Editing a minibinder against a SnoaL-like domain-containing protein from Cyanophyceae

Target sequence: MSTISTQAIATLIANYFAATRAMDVEAWLETFAEDAIDYDPVGGAVLEGHTAIRQFFLSIAGMFETVGLTEEFVHIVDNEVAVKWTGRGIGKNGHEVIFEGIDIFEINAAGKIQTLRAYWNPEVAIAALQR

Starting binder: HPLTEAEKRRAISGQRGFFLQMARIHERELRENEERGTEEAREGNEFLEELFRDLRKAFVNFVAEVLAQ

Computed backbone of the complex, before any changes:
């Protein structure tokens, strides 16, 4: 069994963030293992498996006319990745919001996200949306 | 591929946790805006009520869809 390459991990992470910008839930979900666990945000929801993870994406995206995350910094060590990202969106009320967070990913041997820990505060985004 | 009963329970539990987190945020923001008392705060509360209504509907529909499988 070969070790997954750093380049394959970098591509997977780029695909994850590009899918958020396209607002393409199925492309985004494809980056996750079927039994993945998404702690999103850390200290909040624990989302197990594609069914729950898909619905989370739809619920967040549904707050916006457009929204997307841009990876500003990607640091890979073995099969783990730390990413600083910026989120940018336009709410359904026309208000523009900017928010940010840090994701910690664990990638499995099949090149899928096995675990995600997302460090961000949804209240910041919601407070900005409603202003 | 149909979900097992355990998978259904875990999916609903995760989404319930997310919904409850959003409900707590919603309540806090409404209260802060009520304390401000400005026209902008009142407009913000109208938006929050609509946003949360949509989130509640999405959660209820998700639970129904999972249980129907």
């Amino acid at each position: 069994m070969s070790t997954i390459s750093t380049q394959a991990i970098a591509t997977l992470i780029a695909n994850y963030f590009a899918a958020t910008r396209a607002m393409d839930v199925e492309a985004w979900l494809e980056t996750f293992a079927e039994d993945a666990i998404d702690y999103d945000p850390v200290g909040g929801a624990v989302l197990e498996g594609h069914t729950a993870i898909r619905q989370f994406f739809l619920s967040i995206a549904g707050m916006f006319e457009t929204v997307g995350l841009t990876e500003e910094f990607v640091h890979i060590v073995d099969n783990e990745v730390a990413v600083k990202w910026t989120g940018r969106g336009i709410g359904k009320n026309g208000h523009e919001v900017i928010f940010e967070g840090i994701d910690i990913f664990e990638i499995n041997a099949a090149g899928k996200i096995q675990t995600l820990r997302a460090y961000w505060n949804p209240e910041v985004a919601i407070a900005a949306l409603q202003r | 591929h149909p979900l097992t009963e355990a998978e259904k329970r875990r999916a609903i539990s995760g989404q319930r946790g997310f919904f409850l987190q959003m409900a707590r945020i919603h309540e806090r923001e409404l209260r802060e805006n009520e304390e401000r008392g400005t026209e902008e705060a009142r407009e913000g509360n109208e938006f929050l009520e609509e946003l949360f209504r949509d989130l509640r509907k999405a959660f209820v529909n998700f639970v129904a869809e999972v249980l129907a499988q």

The binder laid two helices across a mostly helical site. On the target, one stretch supplied Ala52, Gln55, Phe56, Ser59, Ile60 and Met63, with Glu48 nearby, and another supplied Pro122, Glu123, Ile126, Ala127, Leu129 and Gln130. All structures and changes in binding described here were computed, not measured.

1. His26Ile changed a residue in the binder's first helix that had no lasting contact with the target. Predicted binding was stronger, and this became the current lead. Ile26 made no lasting contact either, so the contacts do not explain the gain, though better packing within the binder is possible.

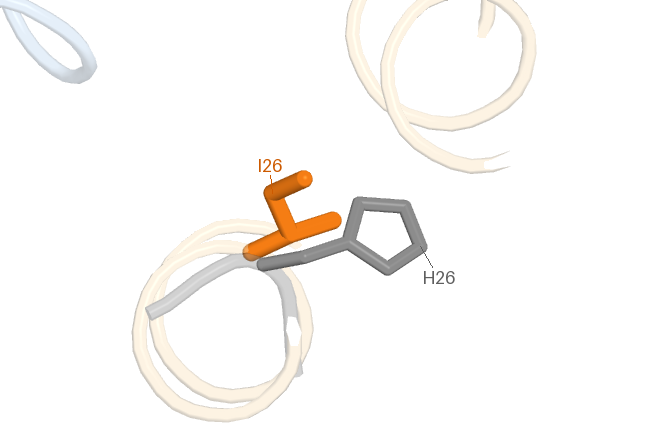
His26Ile is shown with the old side chain gray and the new one orange; target residues, blue in these close-ups, are too distant to appear here. Only one of the repeated predictions is pictured each time, with dashes for its possible hydrogen bonds; the discussion ignores those that don't recur across predictions.

2. Gly44Thr added a side chain in the second helix, where the glycine had only grazed target Gln130. The edit was computed to be highly unfavorable. Thr44 rested against Gln130, while binder Glu29 lost contact with target Ala127. A branched residue may have been too bulky for such a close approach.

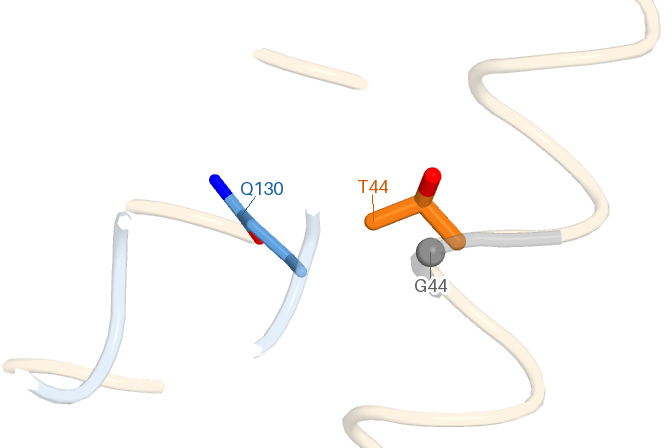
Gly44Thr is shown beside target Gln130.

3. Phe47Ile and Leu51Ile were made together. Binder Phe47 had touched target Asn93, Leu129 and Gln130, and binder Leu51 had touched target Met63. The design was predicted to bind more tightly, so both edits joined His26Ile in the current lead. Ile47 kept Asn93 and Gln130, while Ile51 reached Leu129 as well as Met63. That fit may have outweighed the loss of binder Glu29's hydrogen bond to Gln130 and binder Leu55's contact with Met63, but neither edit can be credited alone.

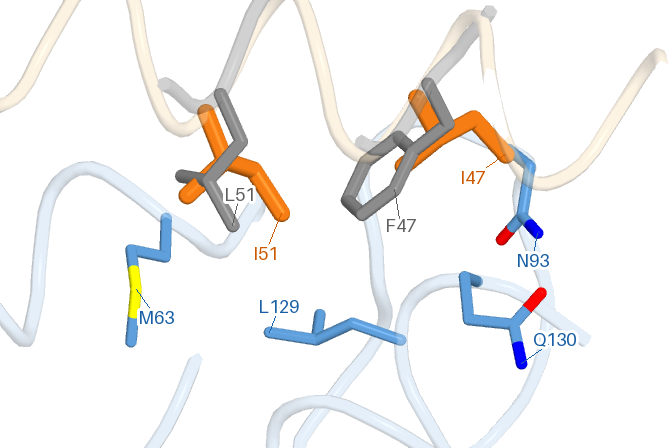
Phe47Ile and Leu51Ile appear with target Met63, Asn93, Leu129 and Gln130.

4. Glu29Arg reversed the charge of a residue lying against target Ala127. Predicted binding was essentially unchanged, and the edit was not kept. Arg29 retained that contact and added a salt bridge to target Glu123 and a hydrogen bond to target Gln130. Such polar interactions may only have repaid the cost of shedding water and ordering a flexible side chain.

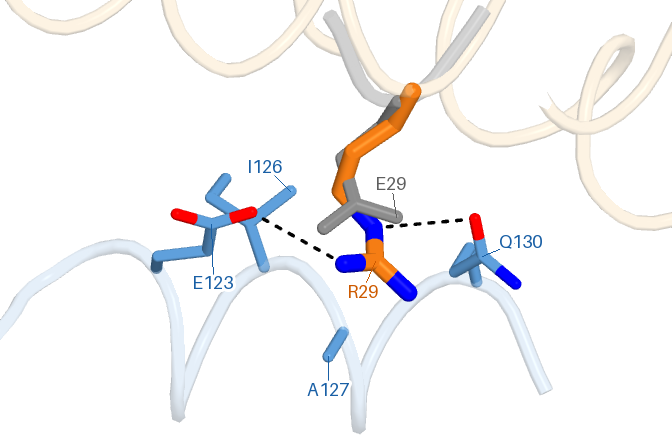
Glu29Arg is shown with target Glu123, Ile126, Ala127 and Gln130.

5. Arg56Ser shortened a second-helix residue that did not consistently reach the target. It was predicted to be harmless but no help, and the current lead stayed. Ser56 also sat clear of the interface, which probably explains the indifference.

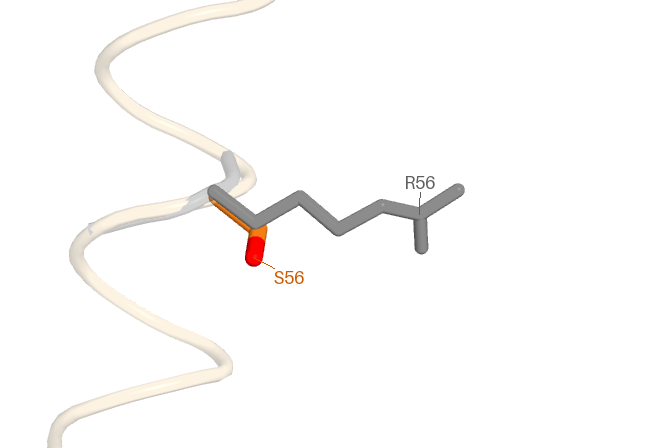
Arg56Ser is shown with no target residue near enough to draw.

6. Ile25Leu and Arg28Lys were two conservative swaps in the first helix. Ile25 had nestled against target Pro122, Glu123 and Ile126, and Arg28 had formed a salt bridge with that same glutamate. The predicted effect was negative, and the pair was dropped. Both new residues kept the old partners, although binder Met22 lost contact with target Pro122. A change in packing shape is plausible, but the two edits' effects cannot be separated.

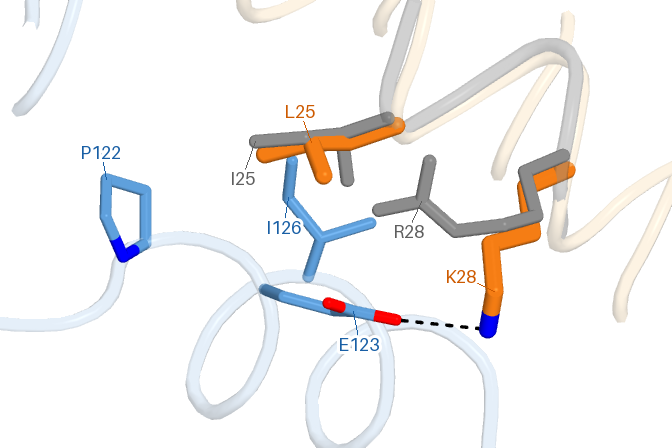
Ile25Leu and Arg28Lys appear with target Pro122, Glu123 and Ile126.

7. Met22Ser replaced a side chain that spanned target Met63, Pro122 and Ile126 in the current lead. Predicted binding was much weaker. Ser22 held none of those contacts, and binder Phe62 lost target Ala52. Serine probably left a hollow between the two target stretches, which new packing by binder Arg28 and Leu55 could not offset. The methionine stayed.

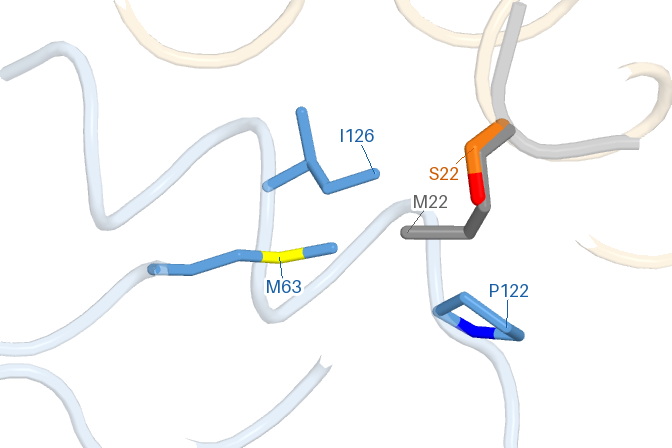
Met22Ser is shown with target Met63, Pro122 and Ile126.

8. Ala58Asp put a carboxylate on the second helix, where alanine had only brushed target Gln55 and Ser59. This was computed to be favorable and was carried into the current lead. Asp58 formed a hydrogen bond with Ser59, the likely source of the gain, since a carboxylate is a good acceptor for a serine hydroxyl.

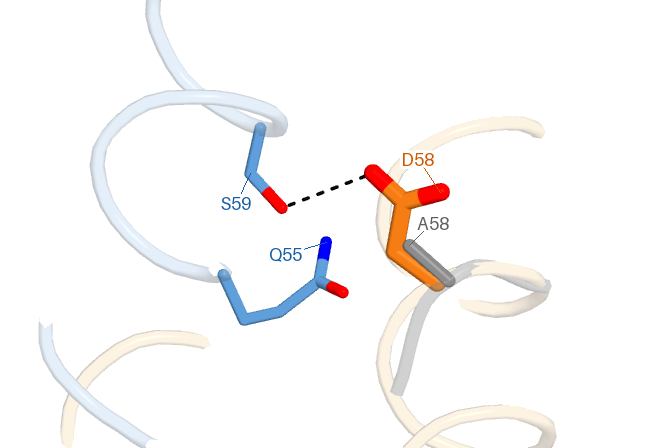
Ala58Asp is shown beside target Gln55 and Ser59.

9. Arg28His and Glu29Asp altered two neighbors of target Glu123. Arg28 had paired with its charge, while Glu29 had held a like charge near it and touched target Ala127. The predicted effect was neutral, and neither edit was kept. His28 lost the salt bridge, and Asp29 only skimmed target Ile126 and Ala127. Either the bridge was worth little, or relief of the repulsion balanced its loss.

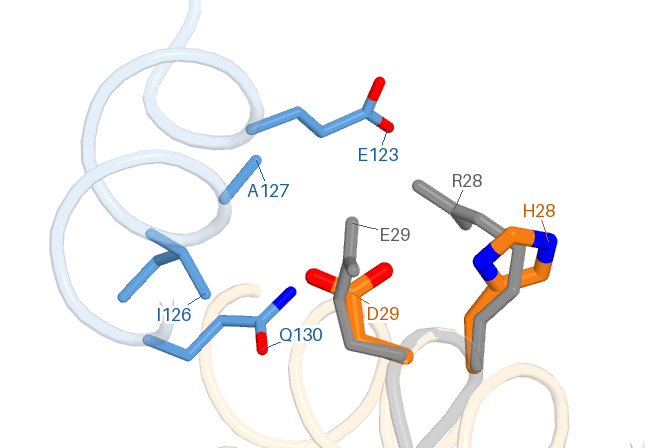
Arg28His and Glu29Asp appear with target Glu123, Ile126, Ala127 and Gln130.

10. Arg10Ala was combined with Leu48Lys. Binder Arg10 had made a salt bridge to target Glu48, and binder Leu48 had leaned on target Gln130. The design was predicted to bind far more weakly and was discarded. Ala10 still touched Glu48, without the bridge. Lys48 met target Ile126 and hydrogen-bonded to Gln130, but binder Ile47 and Ile51 lost target Gln130 and Leu129, respectively. A charge within this hydrophobic cluster may have disrupted it, though the lost bridge could also have contributed.

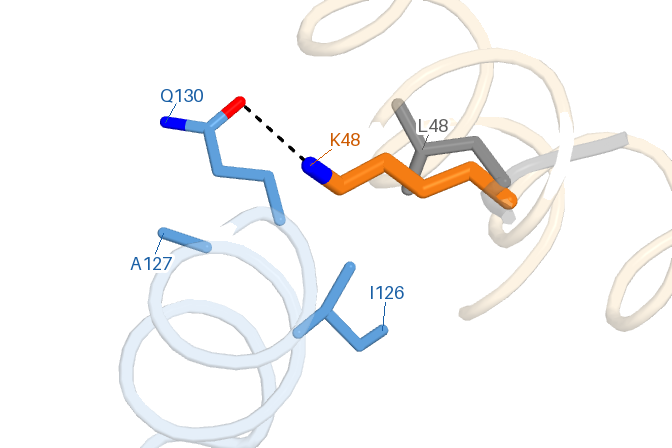
Leu48Lys is shown with target Ile126, Ala127 and Gln130.

11. Asp58Thr exchanged the hydrogen-bond partner of target Ser59 for a neutral, branched residue. It was predicted to be very harmful, so aspartate remained. Thr58 scarcely reached target Gln55 and Ser59, and binder Arg10, Glu29 and Phe62 lost packing, although binder Leu3 gained target Thr51. The missing hydrogen bond probably mattered, perhaps along with threonine's poor fit in helices.

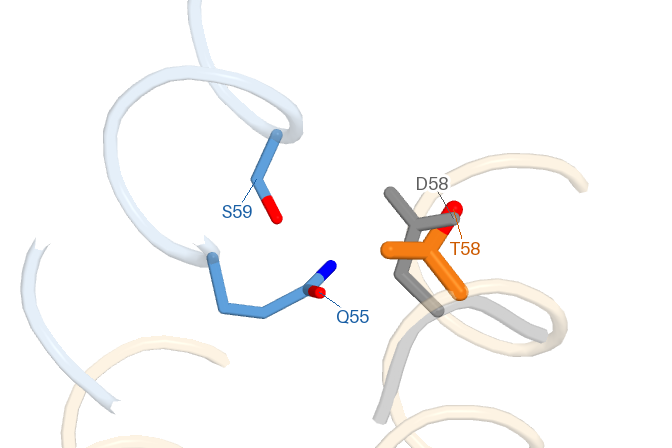
Asp58Thr is shown beside target Gln55 and Ser59.

12. Glu29Asn and Asn33Thr came as a pair. Glu29 had sat against target Ala127 and near target Glu123, while Asn33 had hydrogen-bonded to target Gln130. Predicted binding was weaker, leaving the current lead in place. Asn29 gained a hydrogen bond to Glu123 and Thr33 kept the one to Gln130, so these contacts do not explain the decline. Binder Ile47 did lose its packing with Gln130, which suggests a local shift that cannot be assigned to either edit.

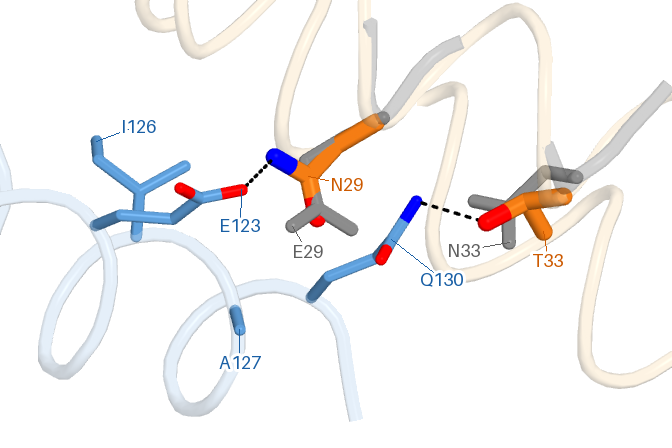
Glu29Asn and Asn33Thr appear with target Glu123, Ile126, Ala127 and Gln130.

13. Gln15His and Leu55Lys changed one residue on each helix. Binder Gln15 had hydrogen-bonded to the backbone of target Ala52 and lain against target Gln55, while binder Leu55 had only fringed target Ser59 and Met63. The pair was computed to be strongly unfavorable and was set aside. His15 kept its partners and added target Phe56, and Lys55 bonded to the Ser59 backbone and lay on Met63. However, binder Ile51 lost Met63, and binder Arg10 and Ile47 also lost packing. The new contacts may have displaced better ones or partly buried a charge.

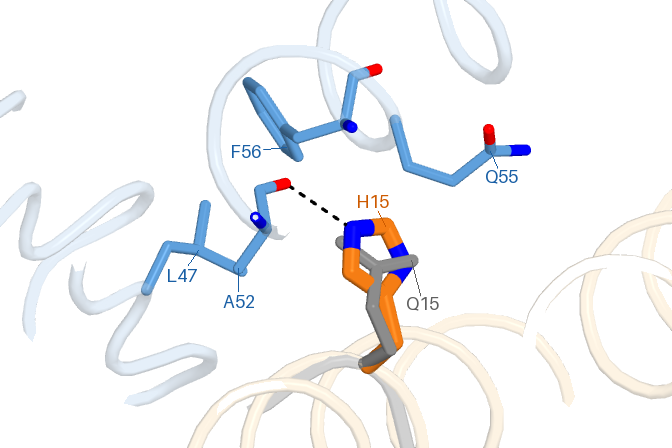
Gln15His is shown with target Leu47, Ala52, Gln55 and Phe56.

14. Ile25Arg placed a long, charged side chain where isoleucine had covered target Pro122, Glu123 and Ile126. The predicted effect was strongly negative, and isoleucine stayed. Arg25 touched only Glu123 and formed no salt bridge with it. Uncovering the nonpolar surfaces of Pro122 and Ile126 was the likely cost.

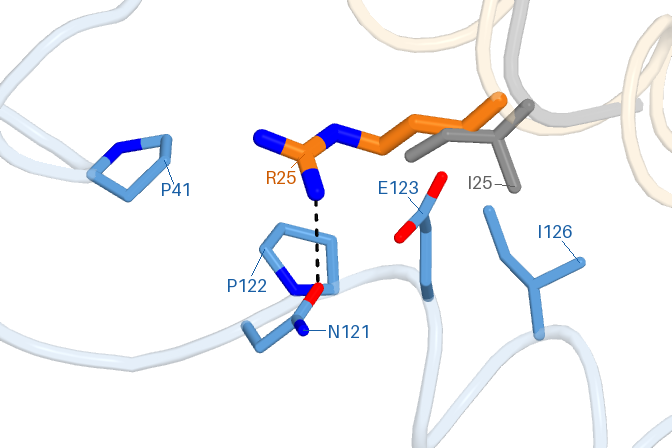
Ile25Arg is shown with target Pro41, Asn121, Pro122, Glu123 and Ile126.

15. Arg10Glu reversed the charge that paired with target Glu48, and Glu29Asp shortened the acid beside target Glu123 and Ala127. Predicted binding was about the same, and the current lead was retained. Glu10 still lay against Glu48 despite the like charge, Asp29 drew away from Glu123, and binder Leu3 and Arg28 gained packing. The Arg10 salt bridge therefore looked dispensable, although these other changes could have masked its loss.

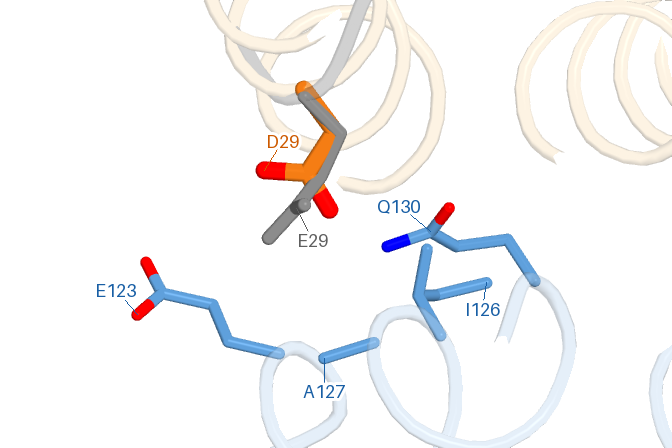
Glu29Asp appears with target Glu123, Ile126, Ala127 and Gln130.

16. Gly14Met added bulk where the first helix passed lightly over target Ala45, Val46 and Leu47. The design was predicted to bind more weakly and was not kept. Met14 settled against target Leu47 and Glu48, and binder Gln21 traded its packing on target Pro41 for a hydrogen bond to the Ala45 backbone. Binder Arg10 and Ile47 lost packing too, so making room for methionine may have nudged the binder out of position.

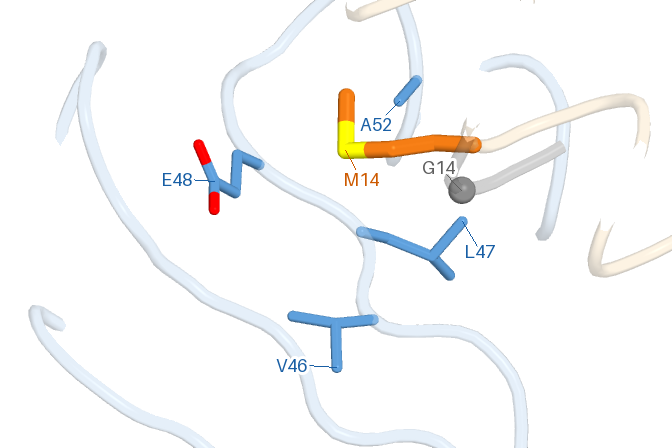
Gly14Met is shown with target Val46, Leu47, Glu48 and Ala52.

17. Glu29Phe substituted an aromatic ring for the acid that touched target Ala127 near target Glu123. The computed effect was negligible, and the edit was left out. Phe29 spread over target Glu123, Ile126 and Ala127. As with arginine here, added contact brought no gain, which suggests a peripheral position that contributed little.

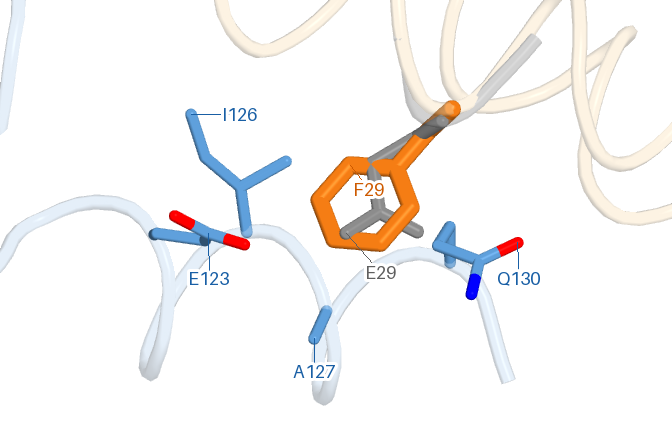
Glu29Phe is shown with target Glu123, Ile126, Ala127 and Gln130.

The best design overall came from trial 8 and carried His26Ile, Phe47Ile, Leu51Ile and Ala58Asp. Its predicted binding was much stronger than that of the starting binder, and its interface was modelled with confidence.

Final binder: HPLTEAEKRRAISGQRGFFLQMARIIERELRENEERGTEEAREGNEILEEIFRDLRKDFVNFVAEVLAQ

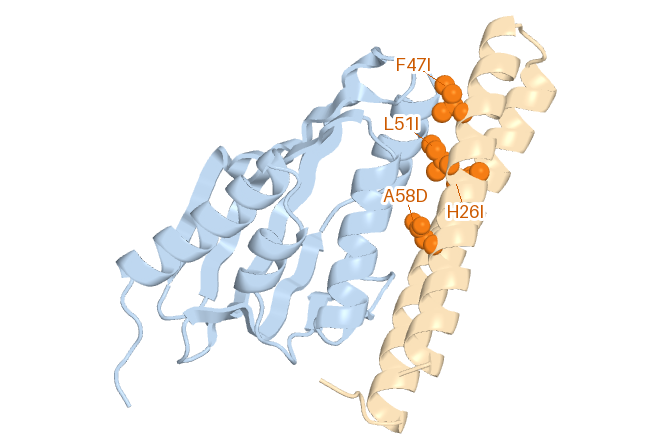
The final complex is shown with the target pale blue, the binder pale orange and the side chains that differ from the start as orange spheres.

Against this target, the predictions favored a well-fitted hydrophobic center. Binder Met22 spanned target Met63 and Ile126, binder Ile25 covered target Pro122 and Ile126, and a polar or charged replacement at either position was very costly. Binder Phe18 lay on target Phe56, Ser59 and Ile60, but was never varied. On the second helix, the predictions favored Ile47 and Ile51 as a pair alongside Leu48, plus Asp58 to accept a hydrogen bond from target Ser59. They also preferred isoleucine to histidine at binder position 26, with no direct contact to account for it.

The predictions argued against enlarging binder Gly14 or Gly44, and against the paired edits that put lysine at binder position 48 or 55. Even the conservative pair at positions 25 and 28 was disfavored. Binder position 56 accepted serine and position 29 accepted quite different side chains, while salt bridges to target Glu48 and Glu123 showed no clear benefit. Preserving the existing nonpolar packing generally did more for predicted binding than adding contacts around it.